Biochemist: The target is the tail-completion protein from unclassified Caudoviricetes.

Its sequence is: MIESYDAVKTKLVDKLRLITFASGYHSDVTVLEGWLTFYAKDLAKGTNGKTFPAVSVHYGSDTYKLNPDSIDATVDRVIKVTGAVTTNTPEEVNQKLDELLKDVKSAIGTQRKLTITATDFMLPEGNDPYAMFDMSIVININEKWEL

The starting minibinder is: MELEDNESQLKAMDKEVETNGASDEAILNLAENLFKVMVSDFADILAEGASDEEKAMMRENLQMLADIARKYLKDPKKVKVIEDKVAEARKEVN

A model of the two together, with the target as the first chain:
């Protein structure tokens, strides 16, 4: 059960690591686990091998569907893929987001167990030089809540 | 779908490396990453009961990866890394 969610998250991370210029994508991409803002200082400075564009993978939410008398649940887990691009030219921000988002979709591809359900775009705040999207991917797992 | 995605990624890699070139290190890293994704997809499909056609596609995709490694990697030790991975994966596909 925990192993199933981790296995799917790991497969997703591995797919995102395919995003390289050498393989036909728009650019190389830094792939991160956890929330992207944890790495913000390294990304801003380009330290520890972390540069824009970047993507991160983390859990979002669970939705449960139970029978009243059942210890079995169907779980829809949202996994979040957050992408970030840097821009020196505000007019280019949508193009850079579109390029990264297209590359993310292409790397994930069509999967029997993964459904991309939504993408939200987030404007840069303050003087931050980067823009982001937040993609929601749903996985469906059957859980048994027994010891 | 997964096997067609794998094939498309292999063809894209072949085209881009042929056109733009890449260091042996970059090619090896990409090949290893793609191999890892491919065998993860294979394992899921095999667990659900793969058809003979799906198994044939798995073998074709593995051969394509090995062919790309032989075509572009200059260091024979790096070619061997990929060829050994492909050979081991073929045993699992049957």

Structural biologist: All the structures and binding effects we discuss are computed predictions, not laboratory measurements.

Biochemist: What does D41Y, in the binder's second helix, do?

Structural biologist: The modelled interface deteriorates sharply. D41 forms salt bridges with target K11 and K15, and with tyrosine there the binder has no reliable placement. A bulky, neutral ring is probably a poor substitute for a carboxylate beside these lysines. The starting design remains our baseline.

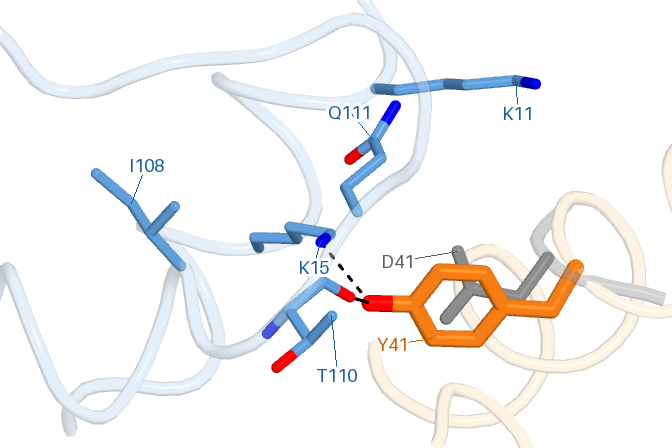
Binder mutation D41Y is shown with target K11, K15, I108, T110 and Q111, with the old side chain gray, the new one orange and the target's residues blue. These views use one predicted model apiece and draw its polar contacts as dashes; the description keeps to bonds found in a majority of the models.

Biochemist: What about E16R, in the first helix?

Structural biologist: It improves the modelled interface. Glutamate rests against target A22, S23 and G24. Arginine lies along F21, A22 and G24 and also hydrogen-bonds to the backbone of F21, G24 and Y25. Its long side chain ends in donors suited to backbone carbonyls, which glutamate lacks, and that likely explains the gain. E16R joins the baseline.

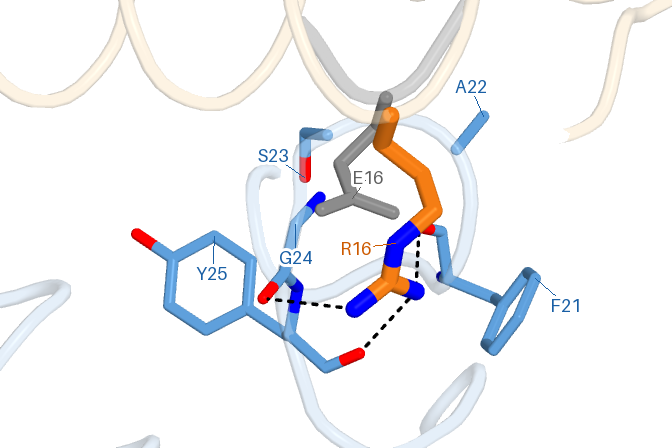
Binder mutation E16R is shown with target F21, A22, S23, G24 and Y25.

Biochemist: And E2Y, at the start of that helix?

Structural biologist: The result is a large deterioration of the modelled interface. E2 touches target Q111 and makes a salt bridge with R112, whereas the tyrosine mutant cannot be positioned with confidence. Losing the charge pair with this target loop is a plausible cause, and E2 stays.

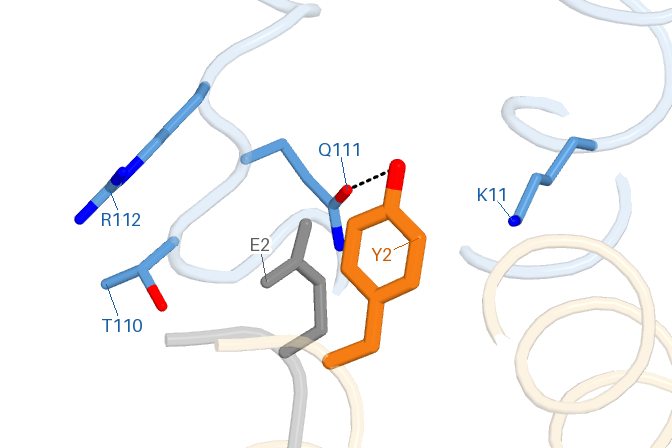
Binder mutation E2Y appears with target K11, T110, Q111 and R112.

Biochemist: How does R16L compare with the baseline?

Structural biologist: Here the modelled interface deteriorates greatly. Leucine's side chain cannot make arginine's hydrogen bonds to the backbone of target F21, G24 and Y25, which may be why no dependable binding arrangement is predicted. The baseline keeps arginine.

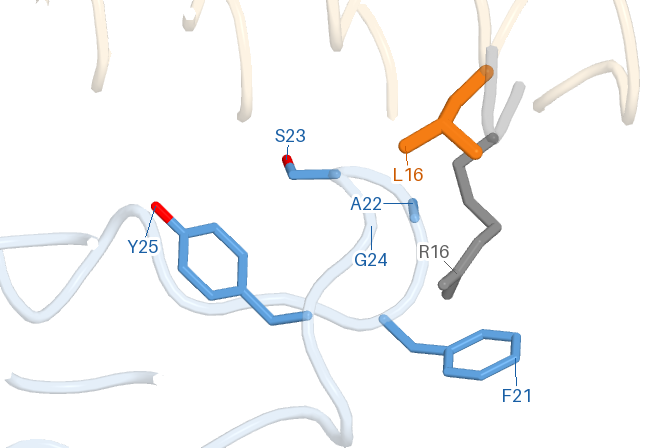
Binder mutation R16L is drawn with target F21, A22, S23, G24 and Y25.

Biochemist: What happens with E48A, in the second helix?

Structural biologist: The modelled interface holds steady. E48 forms a salt bridge with target R112, while alanine has no lasting contact. That bridge seems dispensable, perhaps because binder E2 also pairs with R112. The mutation is not carried forward.

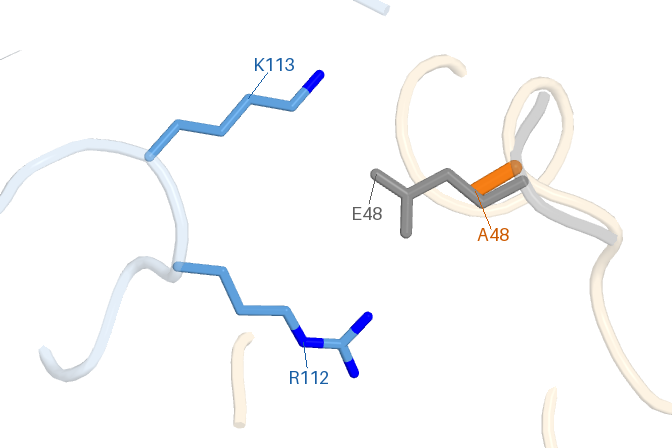
Binder mutation E48A is shown with target R112 and K113.

Biochemist: And D44A, one turn earlier?

Structural biologist: With this mutant the modelled interface deteriorates. D44 makes salt bridges to target K11 and K113, and alanine keeps no consistent hold on the target. These charge pairs appear to contribute more than the one at binder position 48, so D44 is retained.

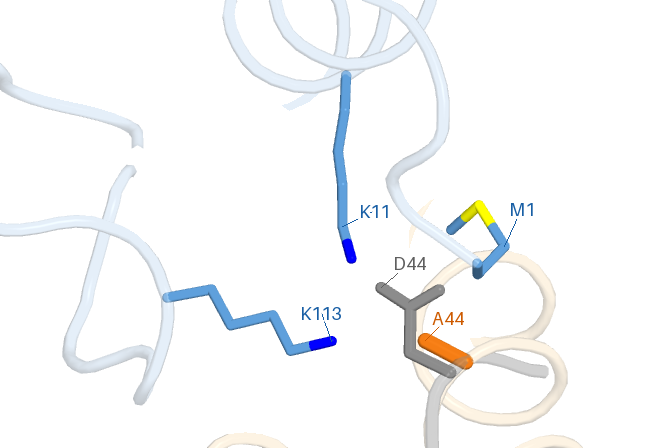
Binder mutation D44A appears with the target's M1, K11 and K113.

Biochemist: What does E48K give?

Structural biologist: It makes the modelled interface deteriorate severely. In place of a complex with E48 bridged to target R112, there is only an uncertain placement. Since alanine is tolerated, losing the bridge is unlikely to be the whole reason. I infer that lysine's positive charge is repelled by target R112 and neighbouring K113. Removing a charge and reversing it are different tests. The baseline stands.

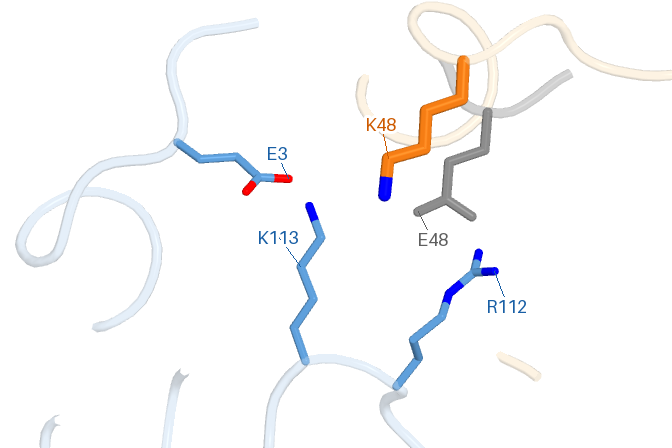
Binder mutation E48K is drawn with target E3, R112 and K113.

Biochemist: How about M1L, in the loop at the binder's N-terminus?

Structural biologist: The modelled interface deteriorates. The binder's M1 uses its backbone to hydrogen-bond to target T110, and leucine only grazes that residue. A side chain can influence where its own backbone sits, so the terminus may shift, but the contacts give no firm explanation. Leucine is not adopted.

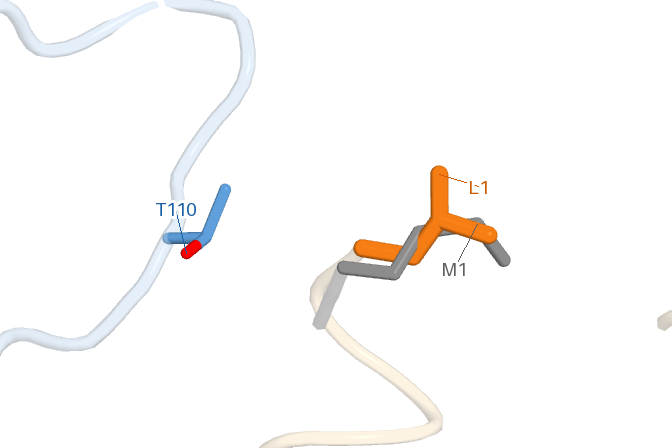
Binder mutation M1L is shown with target T110.

Biochemist: And M1S, at the same position?

Structural biologist: Serine improves the modelled interface. Like leucine, it trades the backbone hydrogen bond for a faint contact with target T110, so that bond cannot account for their opposite outcomes. Elsewhere, binder S40 gains hydrogen bonds to target K11, and binder E48 settles against target R112. A small, polar terminus may let the binder seat itself a little differently. The baseline now carries M1S and E16R.

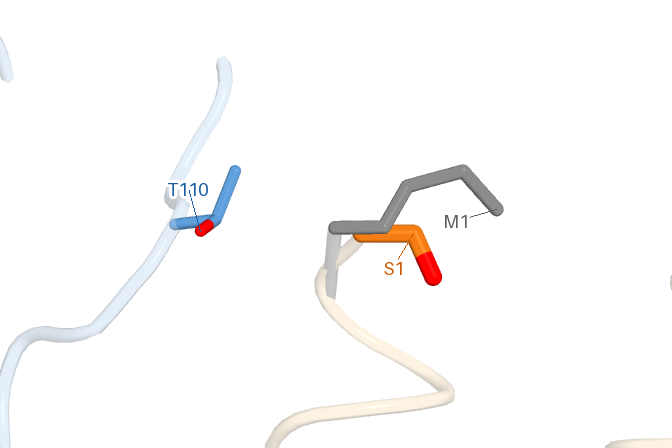
Binder mutation M1S is shown with target T110.

Biochemist: What is the effect of D52E, in the third helix?

Structural biologist: It leaves the modelled interface essentially unchanged. Neither aspartate nor glutamate makes a persistent contact with the target, so lengthening the side chain while keeping its charge presumably has little to act on. D52 stays.

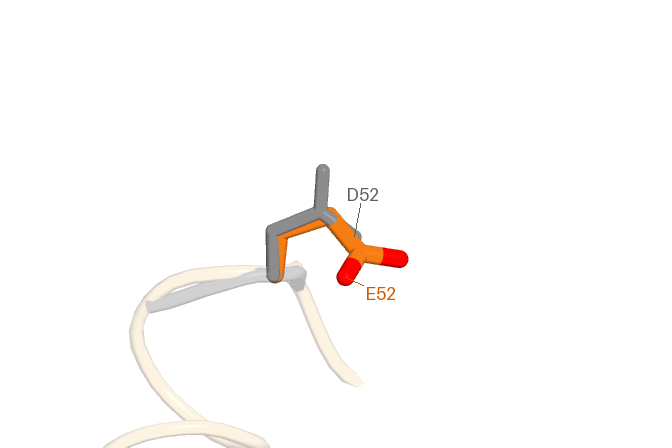
Binder mutation D52E is shown with no target residue near enough to draw.

Biochemist: How does the R16H mutant fare?

Structural biologist: Its modelled interface deteriorates a great deal. Histidine keeps the hydrogen bond to the backbone of target F21 and still touches F21 and A22, but the bonds to G24 and Y25 disappear. Binder N20 also loses its packing with target F21, as does binder E48 with target R112. Histidine can donate a hydrogen bond, yet it seems too short to span this site. Arginine remains.

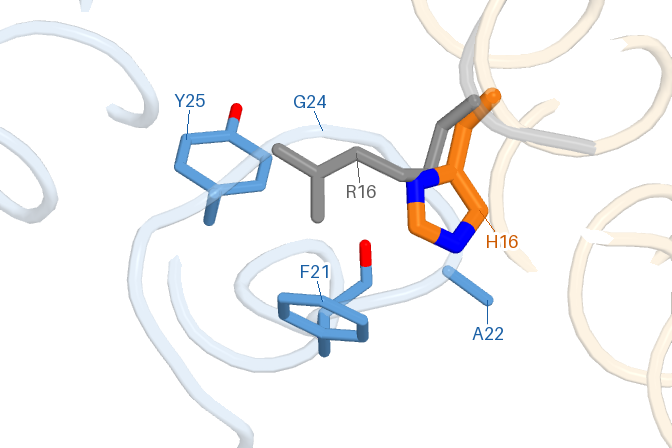
Binder mutation R16H appears with target F21, A22, G24 and Y25.

Biochemist: What about E2K?

Structural biologist: A steep deterioration of the modelled interface follows. In the baseline, E2 lies against target Q111 and R112, hydrogen-bonds to the R112 backbone and pairs with its charge. Lysine yields no trustworthy arrangement of the complex. Repulsion may contribute, but neutral tyrosine also does very badly, which points to a need for the acid itself. E2 is kept.

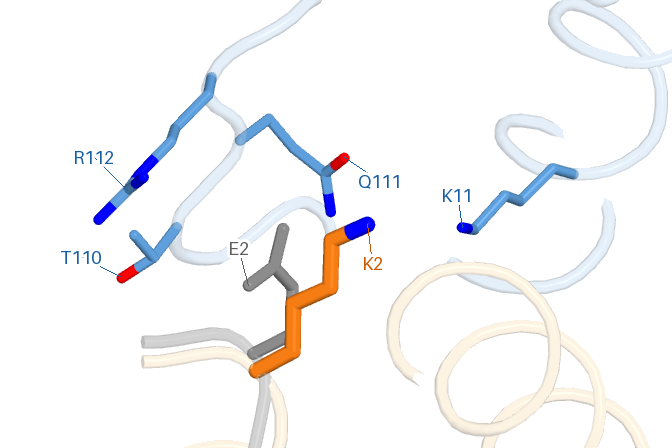
Binder mutation E2K is drawn with target K11, T110, Q111 and R112.

Biochemist: And R16V?

Structural biologist: The modelled interface deteriorates heavily. Arginine's network with target F21, A22, G24 and Y25 shrinks to valine resting on A22, and binder N20 loses contact with target F21. Valine has no side-chain donors, and its branching close to the backbone generally suits helices poorly. Both could matter, and the baseline does not change.

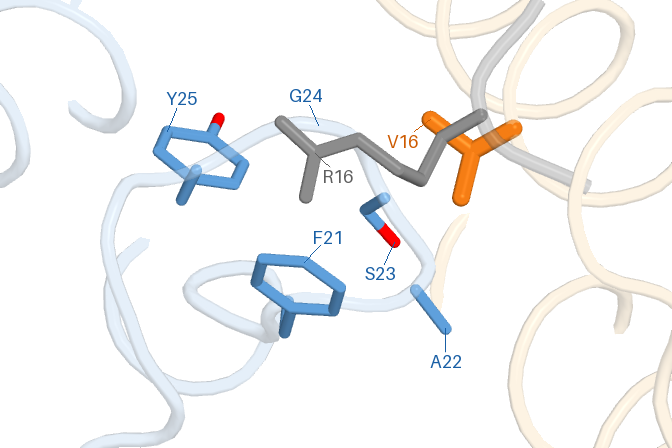
Binder mutation R16V is shown with target F21, A22, S23, G24 and Y25.

Biochemist: What does R16A do?

Structural biologist: It causes a clear deterioration of the modelled interface, though a milder one than leucine, histidine or valine. Alanine gives up arginine's hydrogen bonds and touches target S23 instead, while binder L30 picks up a contact with target T20. Perhaps a small residue simply forfeits the bonds, whereas those larger ones also add ill-fitting bulk. R16 stays.

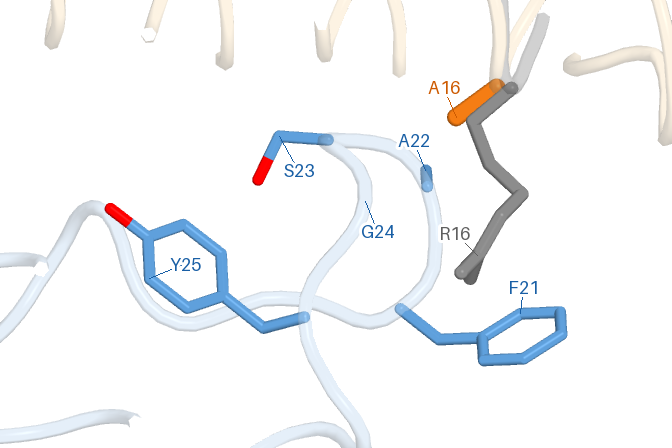
Binder mutation R16A appears with target F21, A22, S23, G24 and Y25.

Biochemist: How does L30A, in the second helix, turn out?

Structural biologist: The modelled interface improves. Leucine sits against target A22 and S23, while alanine only brushes T20, A22 and S23. Binder M13 now meets target S23, and binder N33 lies against target R17 and hydrogen-bonds to its backbone. In exchange, binder D5, D44 and E48 lose their packing with target G109, K113 and R112, respectively. Trimming the leucine may let the neighbouring helical surfaces fit together better. L30A enters the baseline.

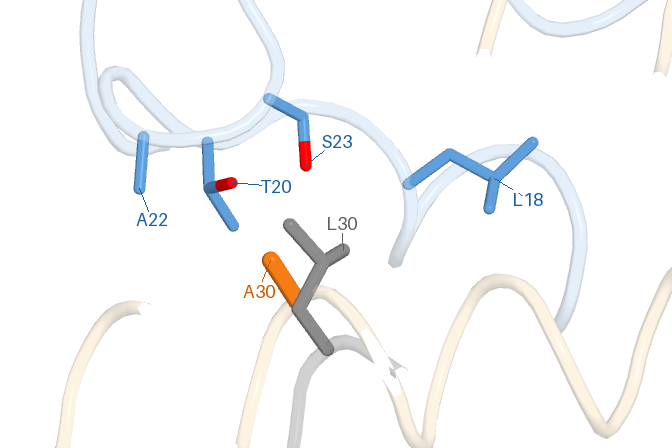
Binder mutation L30A is drawn with target L18, T20, A22 and S23.

Biochemist: And E48V?

Structural biologist: There is no appreciable gain or loss for the modelled interface. The salt bridge to target R112 goes, valine finds no stable partner, and binder E2 loses its hydrogen bond to the R112 backbone. Taken with alanine and lysine, this suggests that position 48 accepts neutral residues but not a positive one. The baseline keeps E48.

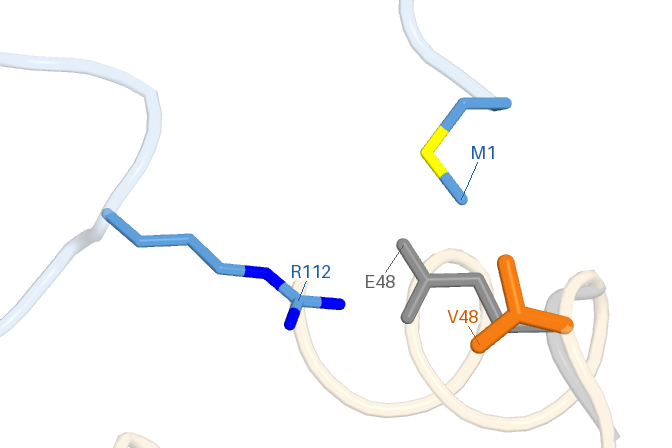
Binder mutation E48V is shown with the target's M1 and R112.

Biochemist: Which design ranks highest overall?

Structural biologist: The one combining M1S, E16R and L30A. Its modelled interface is greatly improved over the start and is predicted with confidence.

Its sequence is: SELEDNESQLKAMDKRVETNGASDEAILNAAENLFKVMVSDFADILAEGASDEEKAMMRENLQMLADIARKYLKDPKKVKVIEDKVAEARKEVN

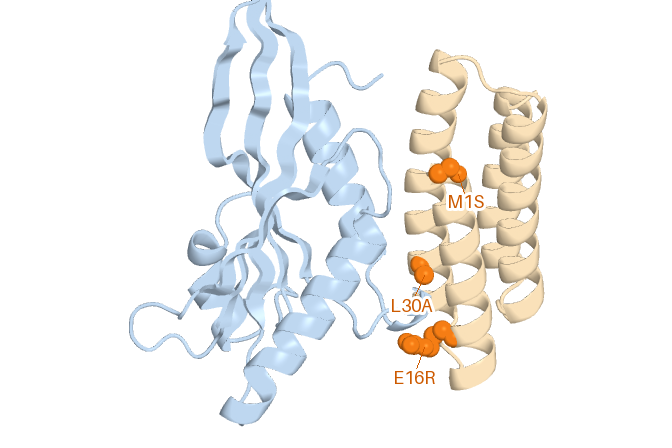
The whole final complex is shown with the target pale blue, the binder pale orange and the side chains changed by M1S, E16R and L30A as orange spheres.

Biochemist: So what does this target want from a binder?

Structural biologist: The predictions favor arginine at binder position 16, donating hydrogen bonds to the backbone of target F21, G24 and Y25. They also favor acids facing the target's basic residues: in the final model, binder E2 pairs with target R112, D41 with K11, and D44 with K11 and K113. Between these regions, binder L34 and V37 cover target L18, and binder K36 pairs with target D14, although no mutant tests those positions. Small residues are preferred at binder positions 1 and 30, serine and alanine respectively, apparently because they let contacts form elsewhere.

The predictions argue against shorter side chains at binder position 16, against giving up the acids at 2, 41 and 44, and against leucine at 1. Position 48 can lose its charge at little predicted cost, but a positive charge there, next to target R112, is best avoided.